Side-chain swaps in a minibinder against an exonuclease domain-containing protein

The binder covers a surface of loops and helices on an exonuclease domain-containing protein from Bilateria, where exposed aromatic rings lie among acidic and basic side chains. Every structure and every effect on binding described here comes from computation, and none has been measured.

Target sequence: MAAVRNVDSLVDKTVNQNFDYFLVLDFEATCDNEKRLSPQEIIEFPVLKVNTKTCVVDSTFHQYVRPLFHPQLTPFCTELTGIVQEMVDNQKSFPEVLKDFNQWMELEGLLNPEIKSIFVTCGDWDLKSMLPRQCETSRLPVKSYFSRWINIKKSYADVTRTFPKGMMHMLTGLNLQHVGRHHSGIDDCRNIANIVVELTKQGYLFRENGRLT

Starting binder, a helical design of 65 residues: MITEDDVKALLRQVLSPEEQGIFLEEFRKAFGDNPVSKDEFLRFANRVAIIGGQPDAFKVIDLLE

Binder helix 2 lies against target F163 and K165. Helix 3 meets the target loop from C31 to R36, along with F76 and L80, and helix 4 sits by target D124, W125, R36 and R133. Each step alters the current lead, initially the starting binder, and is compared with it.

Step 1 is E19K, in helix 2, where the glutamate rests against target F163. Predicted affinity falls sharply. The variant cannot be placed on the target with confidence, possibly because the lysine is repelled by nearby target K153.

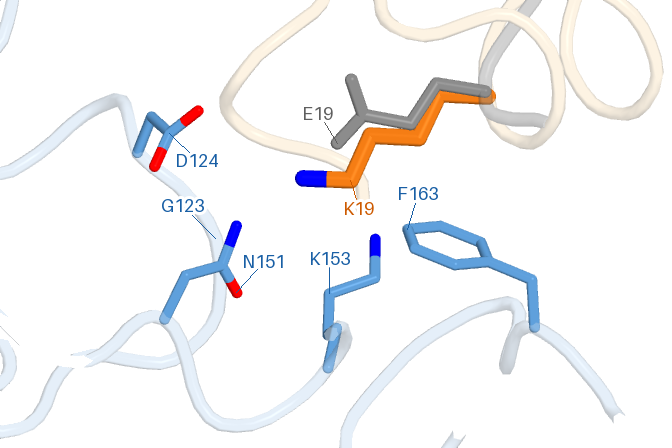
E19K overlaid on the earlier pose, with the old side chain gray, the new one orange and target residues, including K153 and F163, blue. Each close-up shows one of several predicted models, with close polar atoms joined by dashes; the text counts only contacts that most of the models share.

Step 2 combines N46D and R47M in helix 3. Binder N46 hydrogen-bonds to the backbone of target D32 and lies against K35, while binder R47 grazes target N33. The pair is expected to hurt badly, and no reliable complex emerges. Both swaps make the binder more negative beside target D32 and E34, which may be unfavorable.

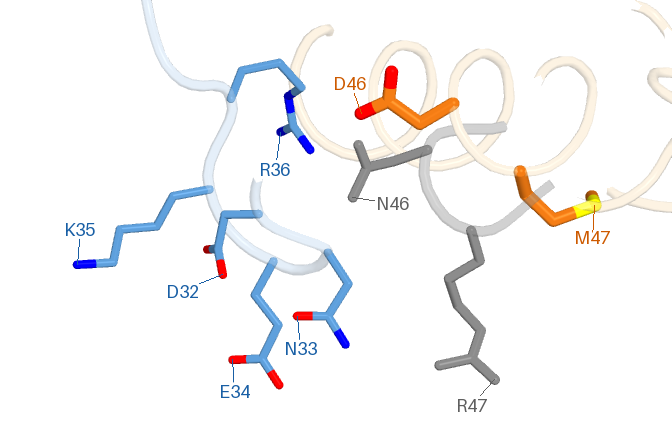
N46D and R47M beside target residues D32 to R36.

In step 3, E26N replaces a helix 2 residue that brushes target K165, and D56E lengthens a helix 4 residue that contacts target G123 and D124 and hydrogen-bonds to the backbone of D124 and W125. Together they are predicted to be harmless but no improvement, so neither is kept. Binder N26 has no lasting contact, and E56 only skims target G123, D124 and K153. The contacts do not explain why losing the hydrogen bonds costs so little.

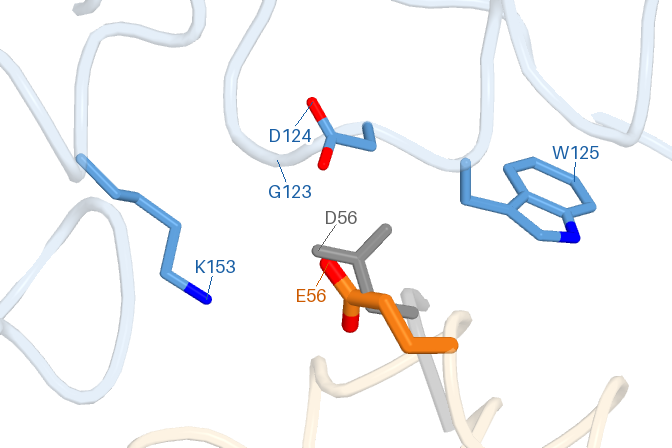
D56E with target G123, D124, W125 and K153.

Step 4 shortens two isoleucines: I22V in helix 2, against target F163 and K165, and I50V in helix 3, against target C31, F76 and L80. Predicted affinity rises greatly, and this variant becomes the current lead. Binder V22 keeps its partners, while V50 gives up only target L80. Elsewhere, binder E19 and E26 gain salt bridges to target K153 and K165 respectively, and binder R47 gains a hydrogen bond to target N33. Smaller side chains may let the helices settle closer, though neither swap can be credited alone.

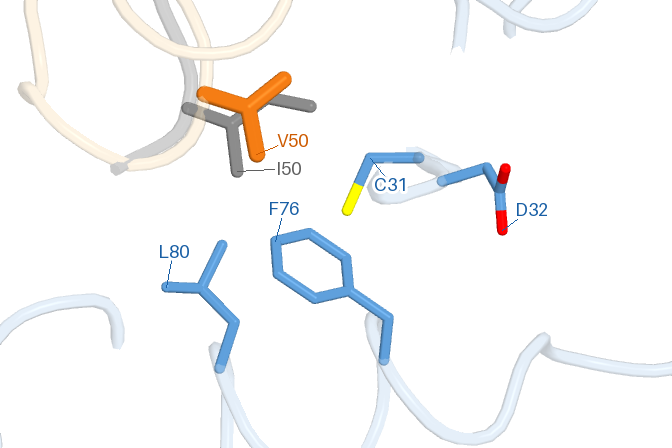
I50V with target C31, D32, F76 and L80.

Step 5, D62G, removes a helix 4 carboxylate that forms salt bridges with target R36 and R133. The swap is predicted to be very harmful, leaving no dependable binding position. Glycine cannot pair with either arginine and may also loosen the helix.

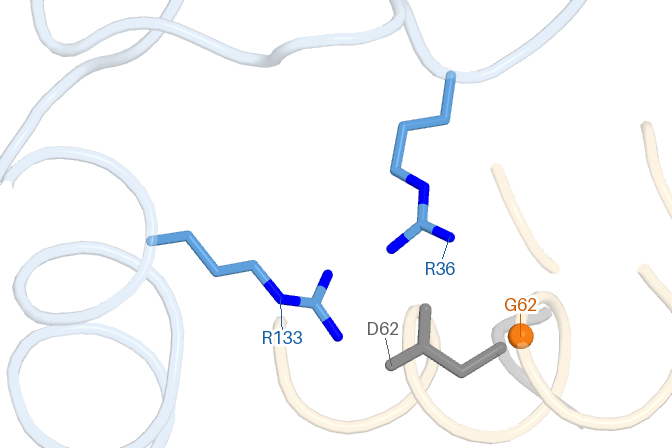
D62G overlaid on the earlier pose, with target R36 and R133.

Step 6 makes V50M, where the valine sits against target C31 and F76. Predicted affinity falls steeply, and the binder's placement becomes uncertain. Since both isoleucine and valine are accommodated here, the site probably prefers a compact, branched side chain to a long, flexible one.

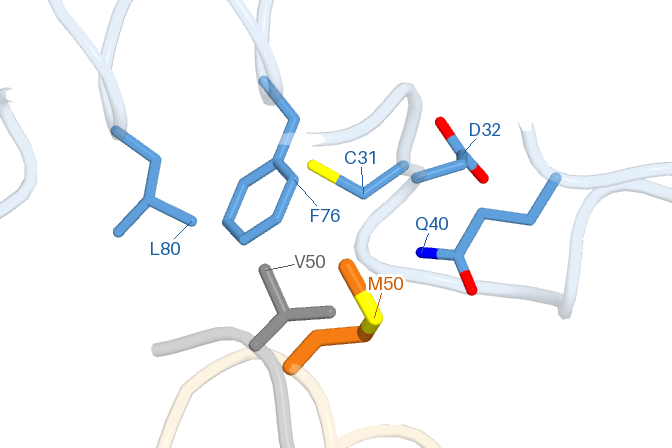
V50M among target C31, Q40, F76 and L80.

Step 7 is P55Y, at a helix 4 proline resting on target W125. The swap is expected to hurt. Tyrosine still lies against that tryptophan, so the contacts offer no clear cause, although proline's rigidity may help shape this end of the helix.

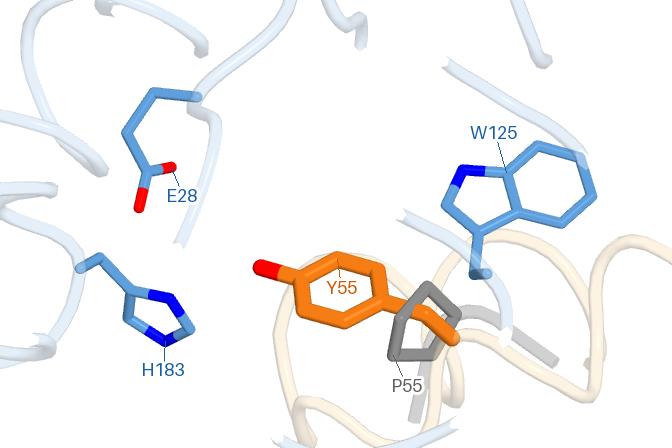
P55Y with target E28, W125 and H183.

Step 8 pairs K29Y, at a helix 2 lysine near the like charge of target K165, with E65Q, at the binder's last residue, which forms a salt bridge with target R36. Predicted affinity falls a long way, and no trustworthy arrangement is found. Loss of the salt bridge may outweigh any relief of repulsion, but the tyrosine could also be responsible.

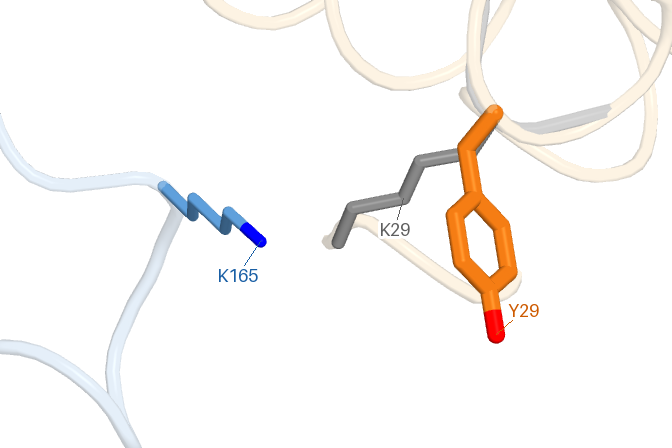
K29Y overlaid on the earlier pose, with target K165.

Step 9 changes two loop residues: Q54E, in light contact with target K165, and E65P, at the salt bridge to target R36. The combination is predicted to be very harmful, with no well-defined complex. It shares with step 8 the loss of the terminal glutamate, which suggests that this side chain matters, though neither step isolates it.

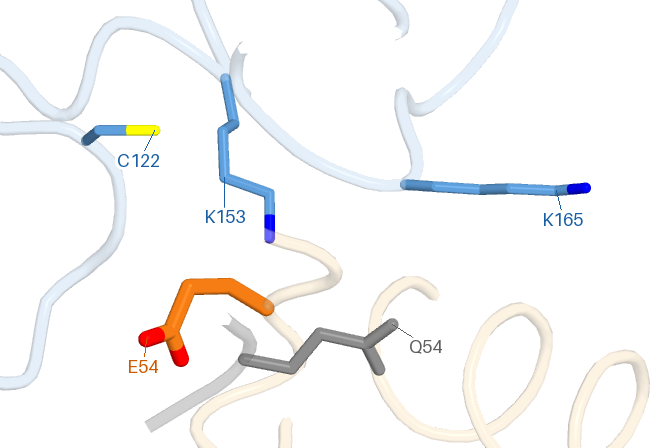
Q54E with target C122, K153 and K165.

Step 10 is E19T, at a glutamate that now pairs with target K153 as well as touching F163. The swap is expected to hurt severely. Threonine makes no stable contact, binder V22 loses target F163, and binder E26 and R43 lose their salt bridges to target K165 and E34. A new hydrogen bond from binder Q54 to the backbone of target K165 does not compensate. The glutamate appears to help hold helix 2 in position.

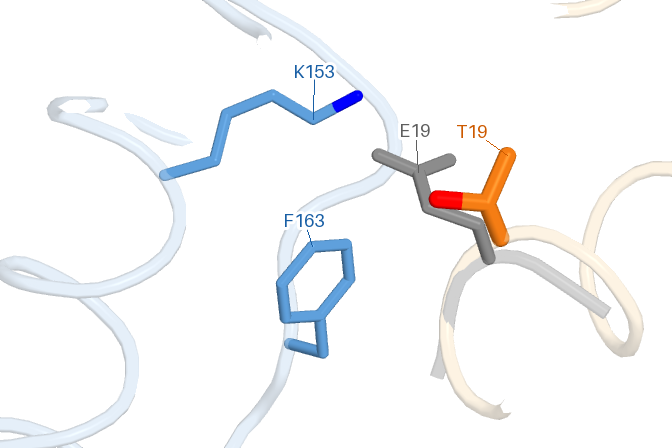
E19T with target K153 and F163.

In step 11, E25W replaces a helix 2 glutamate that just reaches target K165. A large fall in predicted affinity follows. Tryptophan finds no steady partner, and binder V22, E26 and R47 lose interactions with target F163, K165 and N33, respectively. A bulky neutral ring probably suits the lysine's surroundings less well than an acid does.

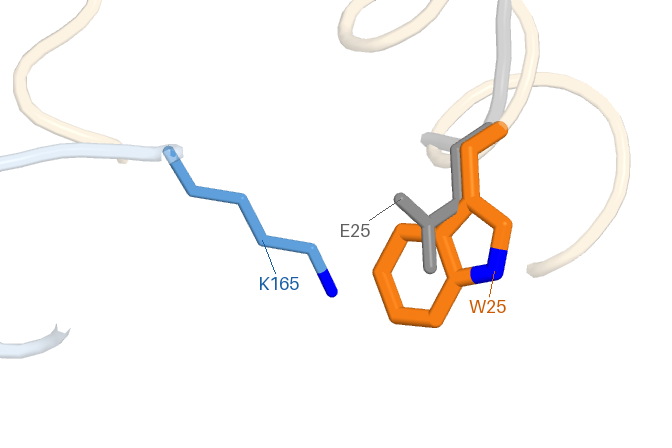
E25W with target K165.

Step 12, E19Y, again replaces the glutamate held by target K153 and F163. It is predicted to be strongly harmful. Tyrosine stays against target F163 and hydrogen-bonds to D124 and N151, but the salt bridge is gone. Binder R47 also loses its hydrogen bond to target N33, and binder I61 leaves target R36. Lysine, threonine and tyrosine all fare poorly here, pointing to negative charge as the likely requirement.

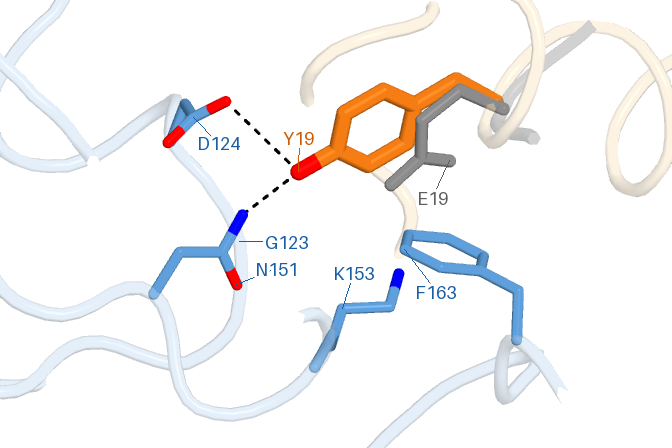
E19Y with target D124, N151, K153 and F163.

Step 13, E18D, shortens a helix 2 acid that lies against target F163. Predicted affinity rises, and the swap joins the current lead. Aspartate touches the same ring and carries the same charge, so the contacts leave the gain unexplained.

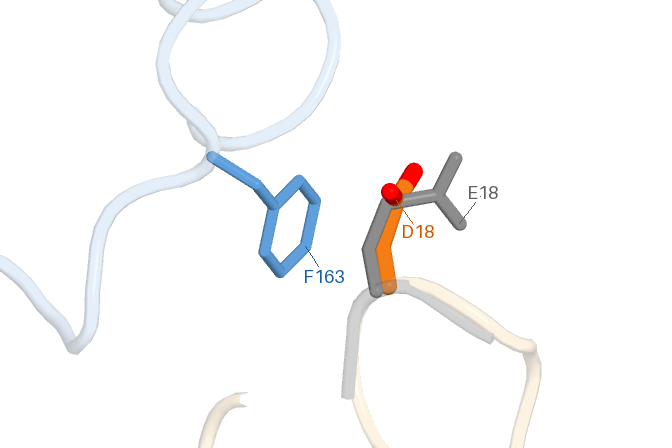
E18D with target F163.

Step 14 combines R47H and D56T. Binder R47 hydrogen-bonds to target N33 and forms a salt bridge with E34, while binder D56 bonds to the backbone of target W125, close to the like charge of D124. The pair is expected to hurt greatly, and the variant has no convincing placement. Histidine is probably too short and too weakly charged to replace arginine, though losing the acid at binder position 56 may also contribute.

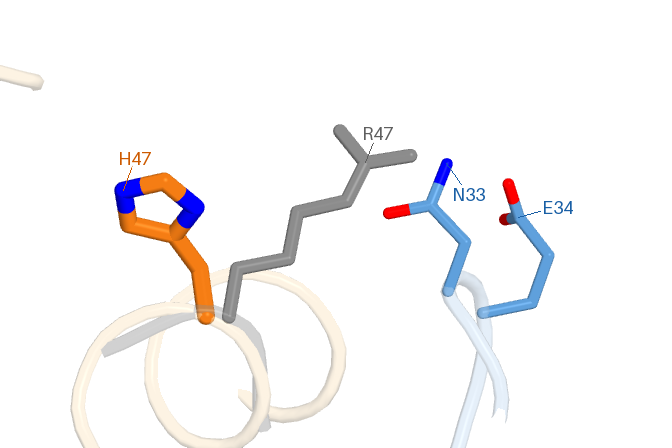
R47H overlaid on the earlier pose, with target N33 and E34.

Step 15 is K59F, at a helix 4 lysine close to the positive charge of target K128. The swap is predicted to be helpful and is carried into the current lead. Phenylalanine nestles against target D124, W125, K128 and S129, and binder D56 regains close contact with target G123 and D124. The gain likely comes from trading charge repulsion for a ring that covers this patch.

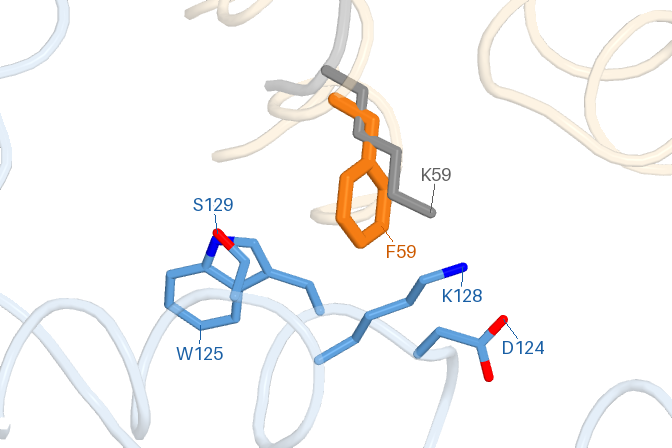
K59F with target D124, W125, K128 and S129.

Step 16, D18E, restores the original residue where aspartate touches target F163. Predicted affinity is essentially unchanged, and the current lead keeps D18. Glutamate meets the same ring, so the advantage seen in step 13 may depend on the rest of the sequence.

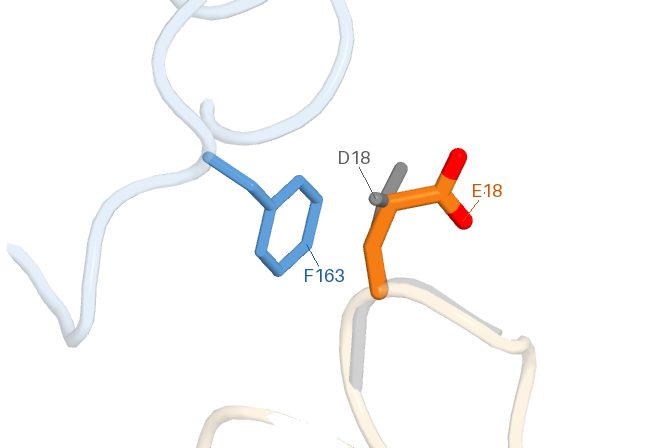
D18E with target F163.

Step 17 joins N46D with F58Q. Binder N46 hydrogen-bonds to the backbone of target D32, N33 and R36 and touches K35, while binder F58, in helix 4, rests on target R36, Q40 and W125. Predicted affinity falls sharply, and the complex can no longer be modelled with confidence. Aspartate lacks the amide's hydrogen-bond donor, a possible cause shared with step 2, but loss of the aromatic ring could matter as much.

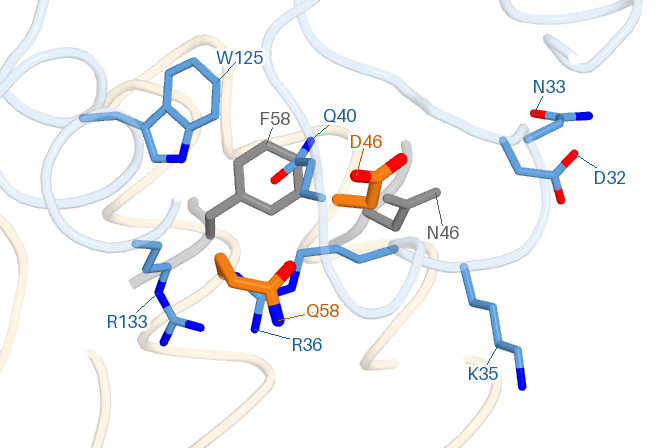
N46D and F58Q overlaid on the earlier pose, with target D32, N33, R36, Q40 and W125.

The best design overall is the one from step 15, carrying E18D, I22V, I50V and K59F. Its predicted affinity is far above that of the starting binder, and its interface is modelled with confidence.

Final sequence: MITEDDVKALLRQVLSPDEQGVFLEEFRKAFGDNPVSKDEFLRFANRVAVIGGQPDAFFVIDLLE

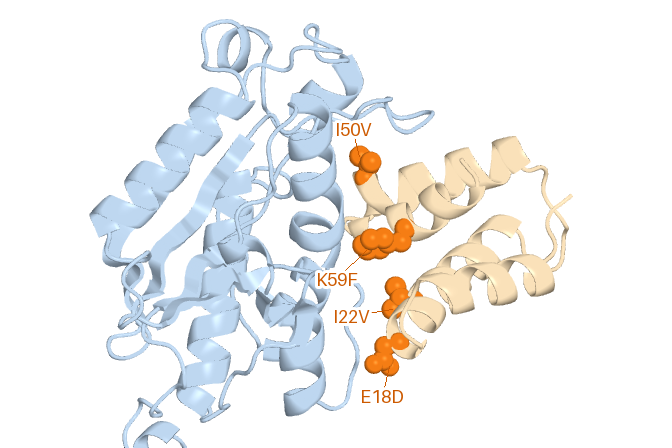
The whole final complex, with the target pale blue, the binder pale orange and the side chains that differ from the start as orange spheres.

The predictions favor a binder that meets the target's basic residues with acids, most clearly E19 against target K153 and D62 against target R36 and R133. Glutamate is also favored at binder position 25, by target K165, and less certainly at 65, by target R36. Either acid serves at position 18 in the final design. Along the target loop from D32 to R36, binder N46 and R47 supply hydrogen bonds that appear worth keeping, although they change only alongside other residues.

For nonpolar contact, the predictions favor valines together at binder positions 22 and 50, proline at 55 and phenylalanine at 59, with F58 probably helping to cover target W125. They argue against removing the acids at binder positions 19 and 62, placing a long side chain at 50, or introducing bulky rings at 25 and 55.